# Designing a minibinder for a Hahella integron gene cassette protein

How can a helix hold on to a surface that is both greasy and acidic? This site on an integron gene cassette protein from Hahella mixes exposed hydrophobic side chains with carboxylates and strand backbone. A binder must cover the nonpolar patches without stranding the polar groups beside them.

Target sequence: MNKDIWLIYHKSSLSPRSSINMDGSDYMVGVSAVPAREMMEAIELFKEHLREDYMAPMELWKCVKWGSGDYGLESEIGADIEESVTLAQASNTTITTGISSEFLADLEEELVAVKPG

Starting binder, 94 residues: QKLKLSLEEAAEIFKESAFEIVSATTDSKEIADRAVAIFREVVRETDLDPIQKFELKQFFKNYIKYLIKRRNRLSGTDIDASVVVKALSKARVQ

This is the structural model for those sequences.
Amino acid sequence: MNKDIWLIYHKSSLSPRSSINMDGSDYMVGVSAVPAREMMEAIELFKEHLREDYMAPMELWKCVKWGSGDYGLESEIGADIEESVTLAQASNTTITTGISSEFLADLEEELVAVKPG
Amino acid sequence: QKLKLSLEEAAEIFKESAFEIVSATTDSKEIADRAVAIFREVVRETDLDPIQKFELKQFFKNYIKYLIKRRNRLSGTDIDASVVVKALSKARVQ
């Protein structure tokens, strides 16, 4: 039975030990692709994945199932989401993409695409 | 046996290369082509798994976009960062 992929939009802390923290940032905003059979499982797997990478959720903005929406596949964020979903499906692990806090002042448009409202 | 680049070494090369590429021209397509070429060359010299390669690509995309926007702001250029980032997004990591 195939798992669905859940997209979790979030702000989460980073530490110097986090694998995705290549620039010394204190937090990131982004989207995580989580293989799971239901939303509650996806949220728990997401939290566990973050903890294993020395991260913690700060804000959760949205959790939606991949496959029913128009994610703007020709846009930057849509292409990133699509690739992360493909990797999540292949690996059966959570894949996170986003913007580290050191870049946010200059990548404001990308923040708007991730953070609702 | 040949020595492979670590994740940290690859990220450092990307930062240096991004600066050089963005400083050398204002042609968005030229920057995009050079960015893709450097991404592929550097990743080839690593033993990273596909997830690590994806994370490295996301870092390179964000860093080069930051440099482009900074140059546009400071120098009044009009480099189209989306052209560059879309090209990198299409670069395969597998």

The binder makes most of its contacts through helix 3. Each step mutates the working design, the best so far, and is compared with it. Every structure and outcome here is computed, and none is measured.

## Step 1

Q: What does I51F + K69R do?

A: The modelled interface deteriorates sharply, and no reliable placement emerges. In helix 3, Ile51 rests against the target's Ile95, while Lys69 pairs with its Glu109 and Glu110. Arginine keeps the charge, so the bulky phenylalanine is a plausible but untested culprit. Both are dropped.

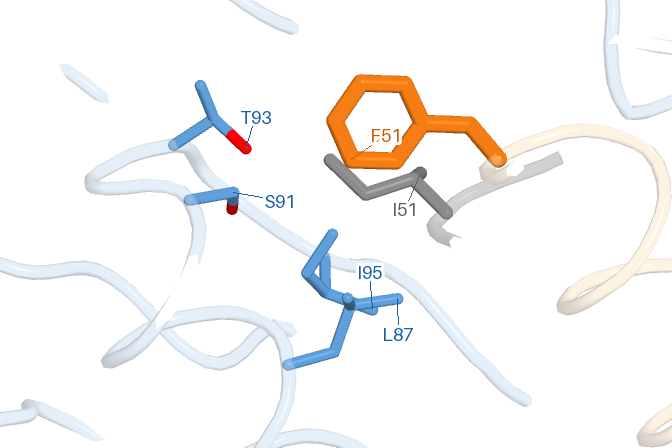
I51F near the target's Leu87 and Ile95, with old side chains gray, new ones orange and target residues blue. Each close-up shows one of several predicted models, with close polar atoms joined by dashes; the description keeps to bonds found in a majority of the models.

## Step 2

Q: How does K61H + S82G fare?

A: Computed binding is essentially unchanged. His61 hydrogen-bonds to the target's Asp80 in place of lysine's salt bridge, and the backbone of Gly82, in helix 4, bonds to the target's Glu76. Polar contacts seem largely to be traded, and the working design stays.

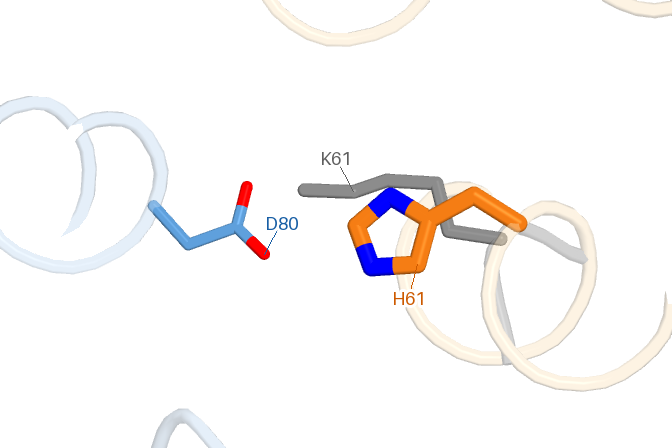
K61H beside the target's Asp80.

## Step 3

Q: What follows from E55A + K57F?

A: Computed binding falls steeply, leaving no dependable pose. Glu55 lies against the target's Ile20, and Lys57 forms a salt bridge with its Glu83. Alanine has little reach and phenylalanine no charge, so either could be responsible. Neither is kept.

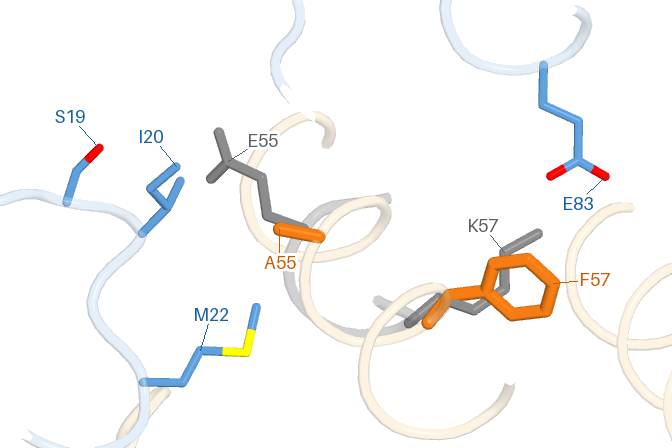
E55A and K57F with the target's Ile20, Met22 and Glu83.

## Step 4

Q: What about E55Q + F59W?

A: This is a much better predicted binder and becomes the working design. Gln55 still meets the target's Ile20 and adds a hydrogen bond to its Thr96 backbone. Phe59 touched only the target's Met22; Trp59 also reaches Phe103 and Asp23, hydrogen-bonding to the latter. The binder's Lys15 gains a bond to the Met22 backbone.

An indole offers both a broad face and an NH donor, while the amide removes a negative charge near an acidic surface. Both may contribute.

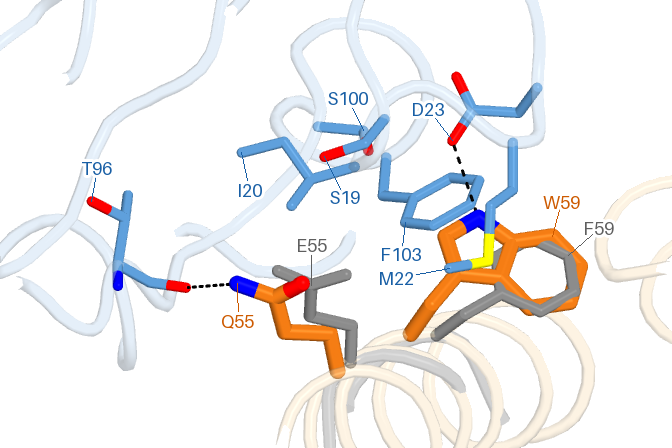
F59W and E55Q among the target's Ile20, Met22, Asp23, Thr96 and Phe103.

## Step 5

Q: What happens with W59Y + S82Y?

A: The pair is predicted to weaken binding greatly and is discarded. Tyr59 retains the target's Met22 but loses Asp23 and Phe103, and the binder's Lys15 loses its backbone bond. Position 82 remains marginal to the interface, which suggests that the smaller ring at 59 is the problem.

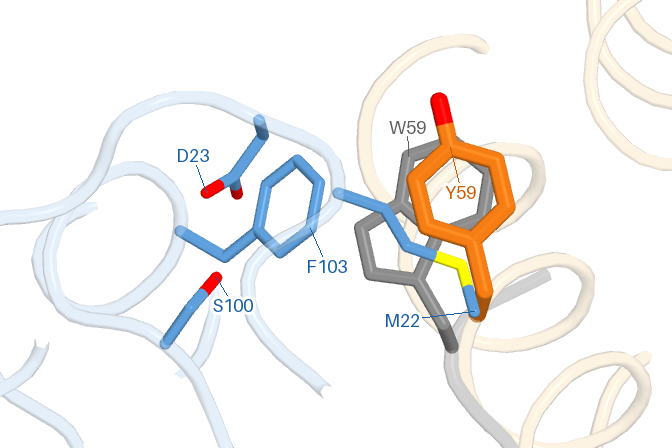
W59Y with the target's Met22, Asp23 and Phe103.

## Step 6

Q: In helix 1, what does A11M + K15I do?

A: Computed binding goes down, so the working design stands. Met11 touches the target's Met22 as alanine did, but Ile15 has no amine to bond with that residue's backbone. The binder's Trp59 also loses its bond to the target's Asp23. New contacts with the target's Asp80 and Glu83 apparently cannot compensate.

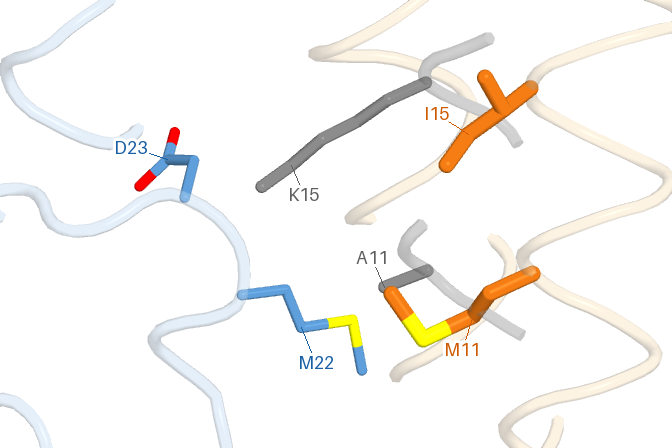
A11M and K15I by the target's Met22 and Asp23.

## Step 7

Q: How does K15M + Y63F + R70Y compare?

A: It is a far poorer predicted binder and is set aside. Phe63 preserves tyrosine's contact with the target's Phe103, but Met15 and Tyr70 find no lasting partner. The binder's Lys69 also loses its salt bridge to the target's Glu110. Removing two positive charges may be costly against so acidic a site.

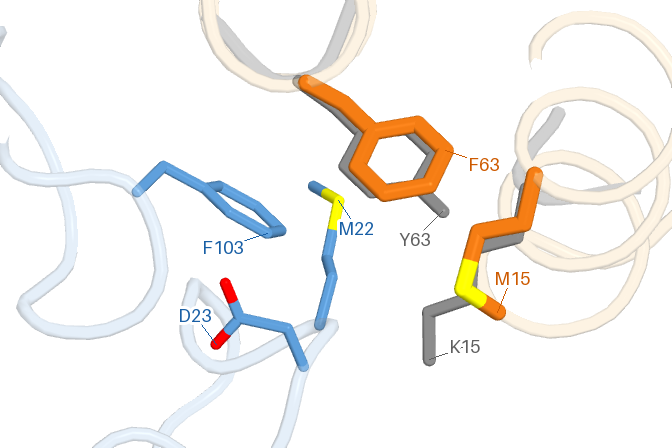
K15M and Y63F with the target's Met22, Asp23 and Phe103.

## Step 8

Q: What is the effect of L7I + L56A?

A: The modelled interface deteriorates, and both leucines stay. They nestle against the target's Met22 from helices 1 and 3, whereas Ile7 loses touch and Ala56 only grazes it. Although the binder's Phe14 gains contact, the methionine is probably less well enclosed.

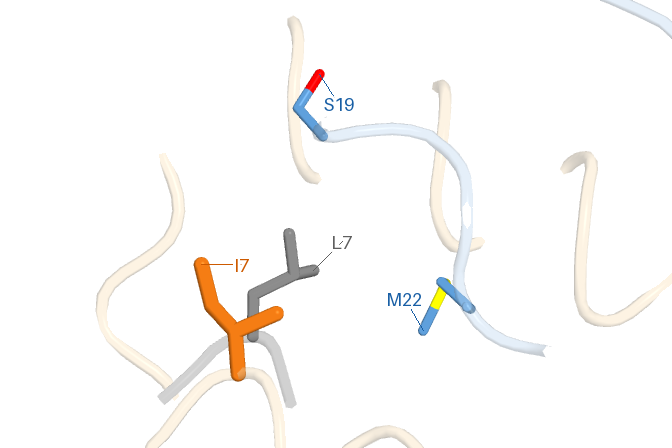
L7I near the target's Ser19 and Met22.

## Step 9

Q: And L7F + I51V?

A: These mutations are predicted to be damaging and are not retained. Phe7 still meets the target's Met22 and Val51 its Ile95, while the binder's Arg92 gains a salt bridge to the target's Glu83. The contacts do not explain the decline.

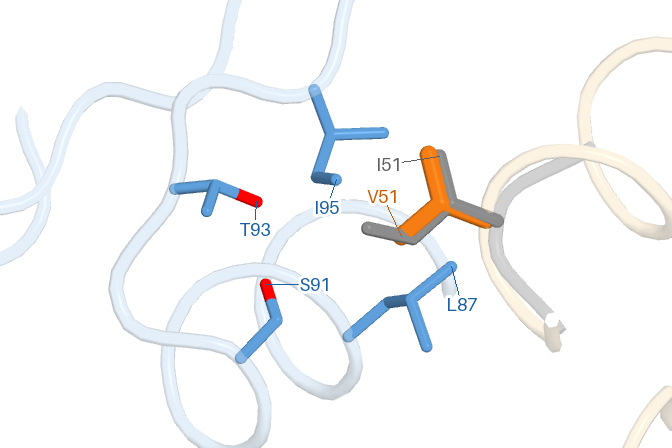
I51V near the target's Leu87 and Ile95.

## Step 10

Q: What comes of Q58V + Y63M?

A: The pair is predicted to strengthen binding and joins the working design. Val58 gives up glutamine's hydrogen bond to the target's Asp80 but stays against it, and the binder's Phe54 now touches it too. Met63 replaces tyrosine against the target's Phe103. Compact or flexible nonpolar side chains may fit more snugly here, though neither mutation is tested alone.

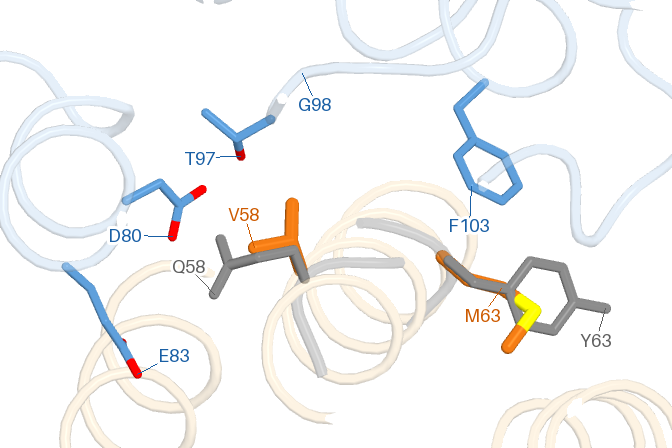
Q58V and Y63M with the target's Asp80, Thr97 and Phe103.

## Step 11

Q: Further along helix 3, what does K69L + R73K do?

A: It is predicted to be tolerated, with no real gain, and is not adopted. Leu69 forfeits salt bridges to the target's Glu109 and Glu110, and Lys73 lacks arginine's link to its Asp106. The binder's Arg70 takes over Asp106, which may cushion the loss.

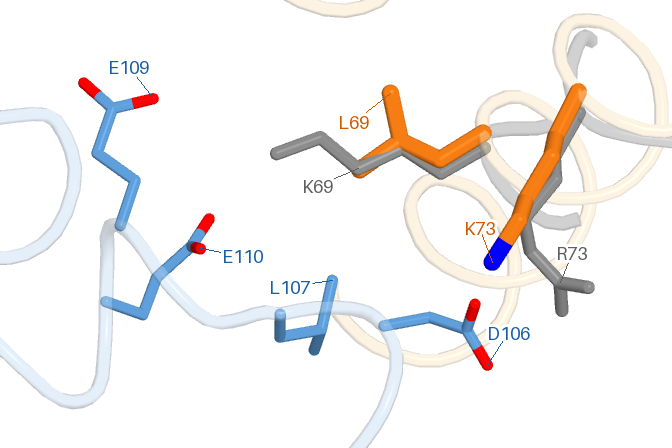
K69L and R73K facing the target's Asp106, Leu107, Glu109 and Glu110.

## Step 12

Q: What results from N62F + R70Y?

A: Computed binding drops heavily, and the pair is rejected. Asn62 bonds to the target's Gly98 backbone and touches its Phe103; Phe62 instead meets Ile99 and Leu104 and cannot make that bond. The binder's Lys65 loses the target's Leu107 and Glu110, perhaps displaced by the ring. Tyr70 again finds no partner and may share the blame.

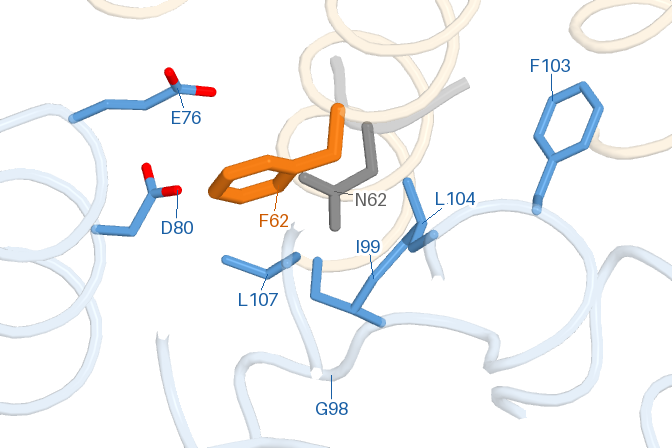
N62F among the target's Gly98, Ile99, Phe103 and Leu104.

## Step 13

Q: How does L7M + W59Y + N62I turn out?

A: The modelled interface deteriorates severely, so nothing carries forward. Met7 gains contact with the target's Met22, but Tyr59 again misses its Asp23 and Phe103. Ile62 touches the target's Ile99 and Phe103 without bonding to Gly98. Extra nonpolar contact seems a poor substitute for these hydrogen bonds.

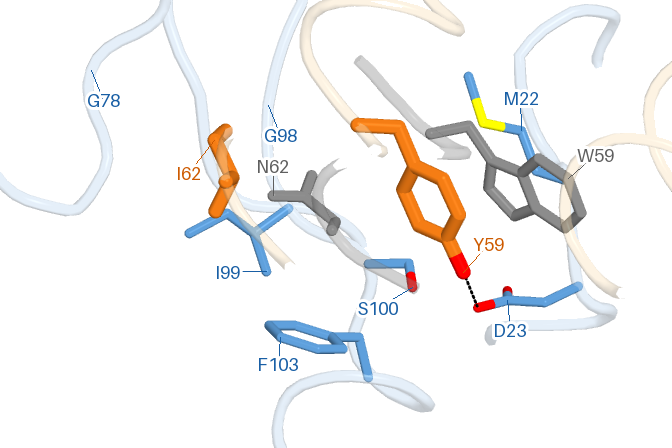
W59Y and N62I with the target's Met22, Asp23, Gly98, Ile99 and Phe103.

## Step 14

Q: What does Y66E + K69N bring?

A: It is predicted to be highly damaging and is dropped. The binder shifts: Glu66 lies against the target's Phe103 and Leu107, Asn69 makes none of lysine's salt bridges, and the binder's Trp59 and Asn62 lose Phe103. Since leucine at 69 was tolerated, suspicion falls on putting a carboxylate where tyrosine covered a hydrophobic patch.

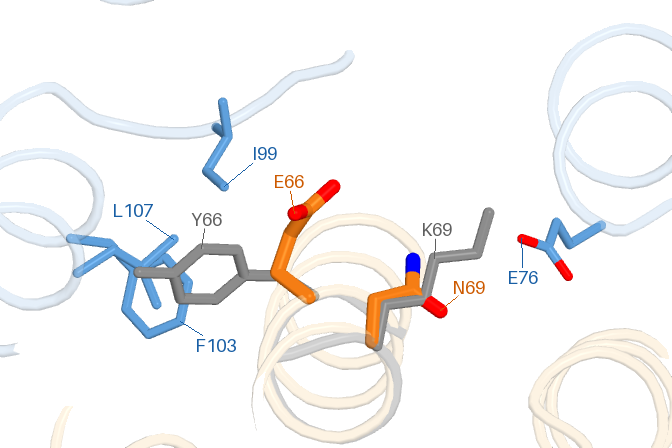
Y66E and K69N near the target's Phe103 and Leu107, with the old binder laid onto the new pose.

## Step 15

Q: What happens with F54Q + N62Q?

A: This is a much poorer predicted binder, with no trustworthy pose, and is discarded. Phe54 spans a target helix and strand, including Leu87, Ile95 and Thr97, a surface that glutamine probably covers poorly. Gln62 keeps the amide, but its extra length may misplace the bond to the target's Gly98.

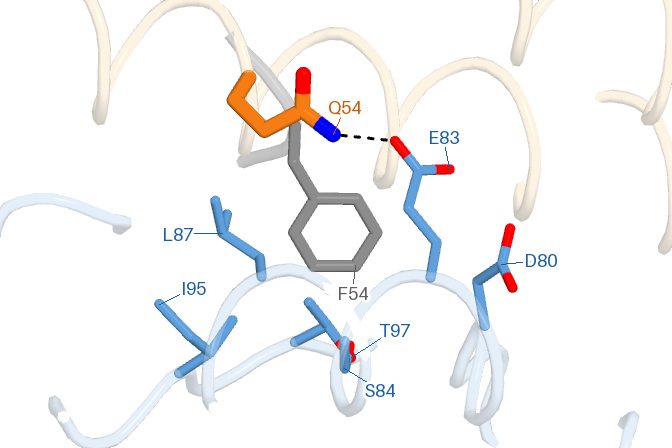
F54Q among the target's Glu83, Ser84, Leu87, Ile95 and Thr97.

## Step 16

Q: What does E8Q + F14L + K86R do?

A: The modelled interface improves, and all three enter the working design. Gln8 only brushes the target's Ser19 and Asn21, while positions 14 and 86 have no stable target contact before or after. The binder's Leu7 regains the target's Met22 and Val58 adds its Thr97, though Lys69 loses some packing. The benefit may be indirect; the contacts leave its cause unclear.

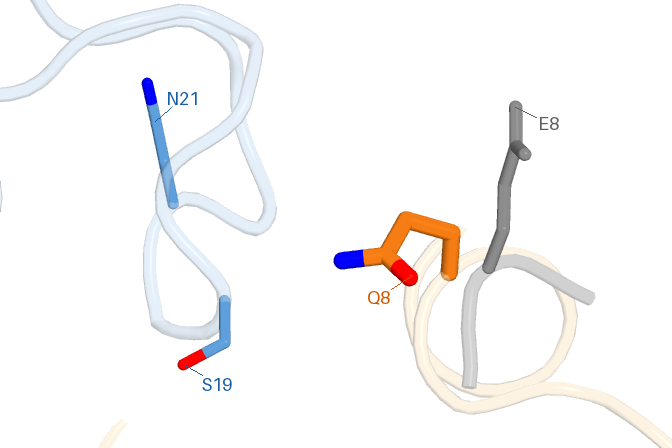
E8Q near the target's Ser19 and Asn21.

## The resulting design

The best design carries E8Q + F14L + E55Q + Q58V + F59W + Y63M + K86R. It is a far better predicted binder than the start, with a confidently modelled interface.

Final sequence: QKLKLSLQEAAEILKESAFEIVSATTDSKEIADRAVAIFREVVRETDLDPIQKFQLKVWFKNMIKYLIKRRNRLSGTDIDASVVVRALSKARVQ

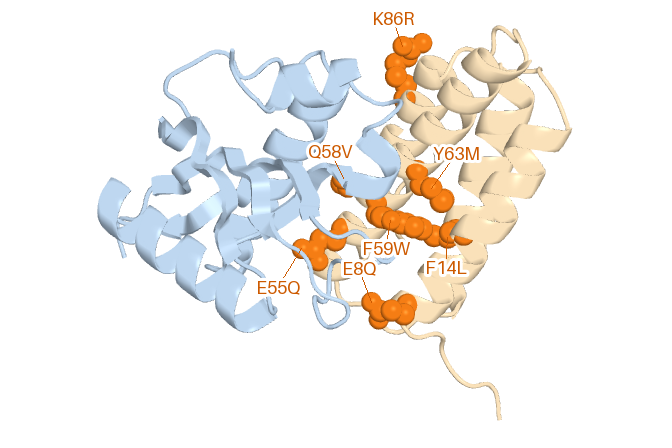
The final complex, target pale blue and binder pale orange, with side chains that differ from the start as orange spheres.

## What this target wants

Because the mutations came in groups, individual preferences are inferences. The predictions favor a nonpolar core on helix 3: Phe54 across the target's helix and strand, Ile51 at its Ile95, and Val58 at its Thr97. The binder's Leu7, Ala11 and Leu56 surround the target's Met22, while Trp59, Met63 and Tyr66 cover its Phe103.

They also favor well-placed hydrogen bonds, from the binder's Gln55 and Asn62 to the target's strand backbone and from Trp59 to its Asp23. Positive side chains at binder positions 57, 61, 65, 69 and 73 answer the acidic rim, with some latitude at 61, 69 and 73.

The predictions argue against tyrosine at binder position 59, hydrophobic replacements for Lys15 or Asn62, a polar residue at 54, trimming Leu56, and an acid at 66.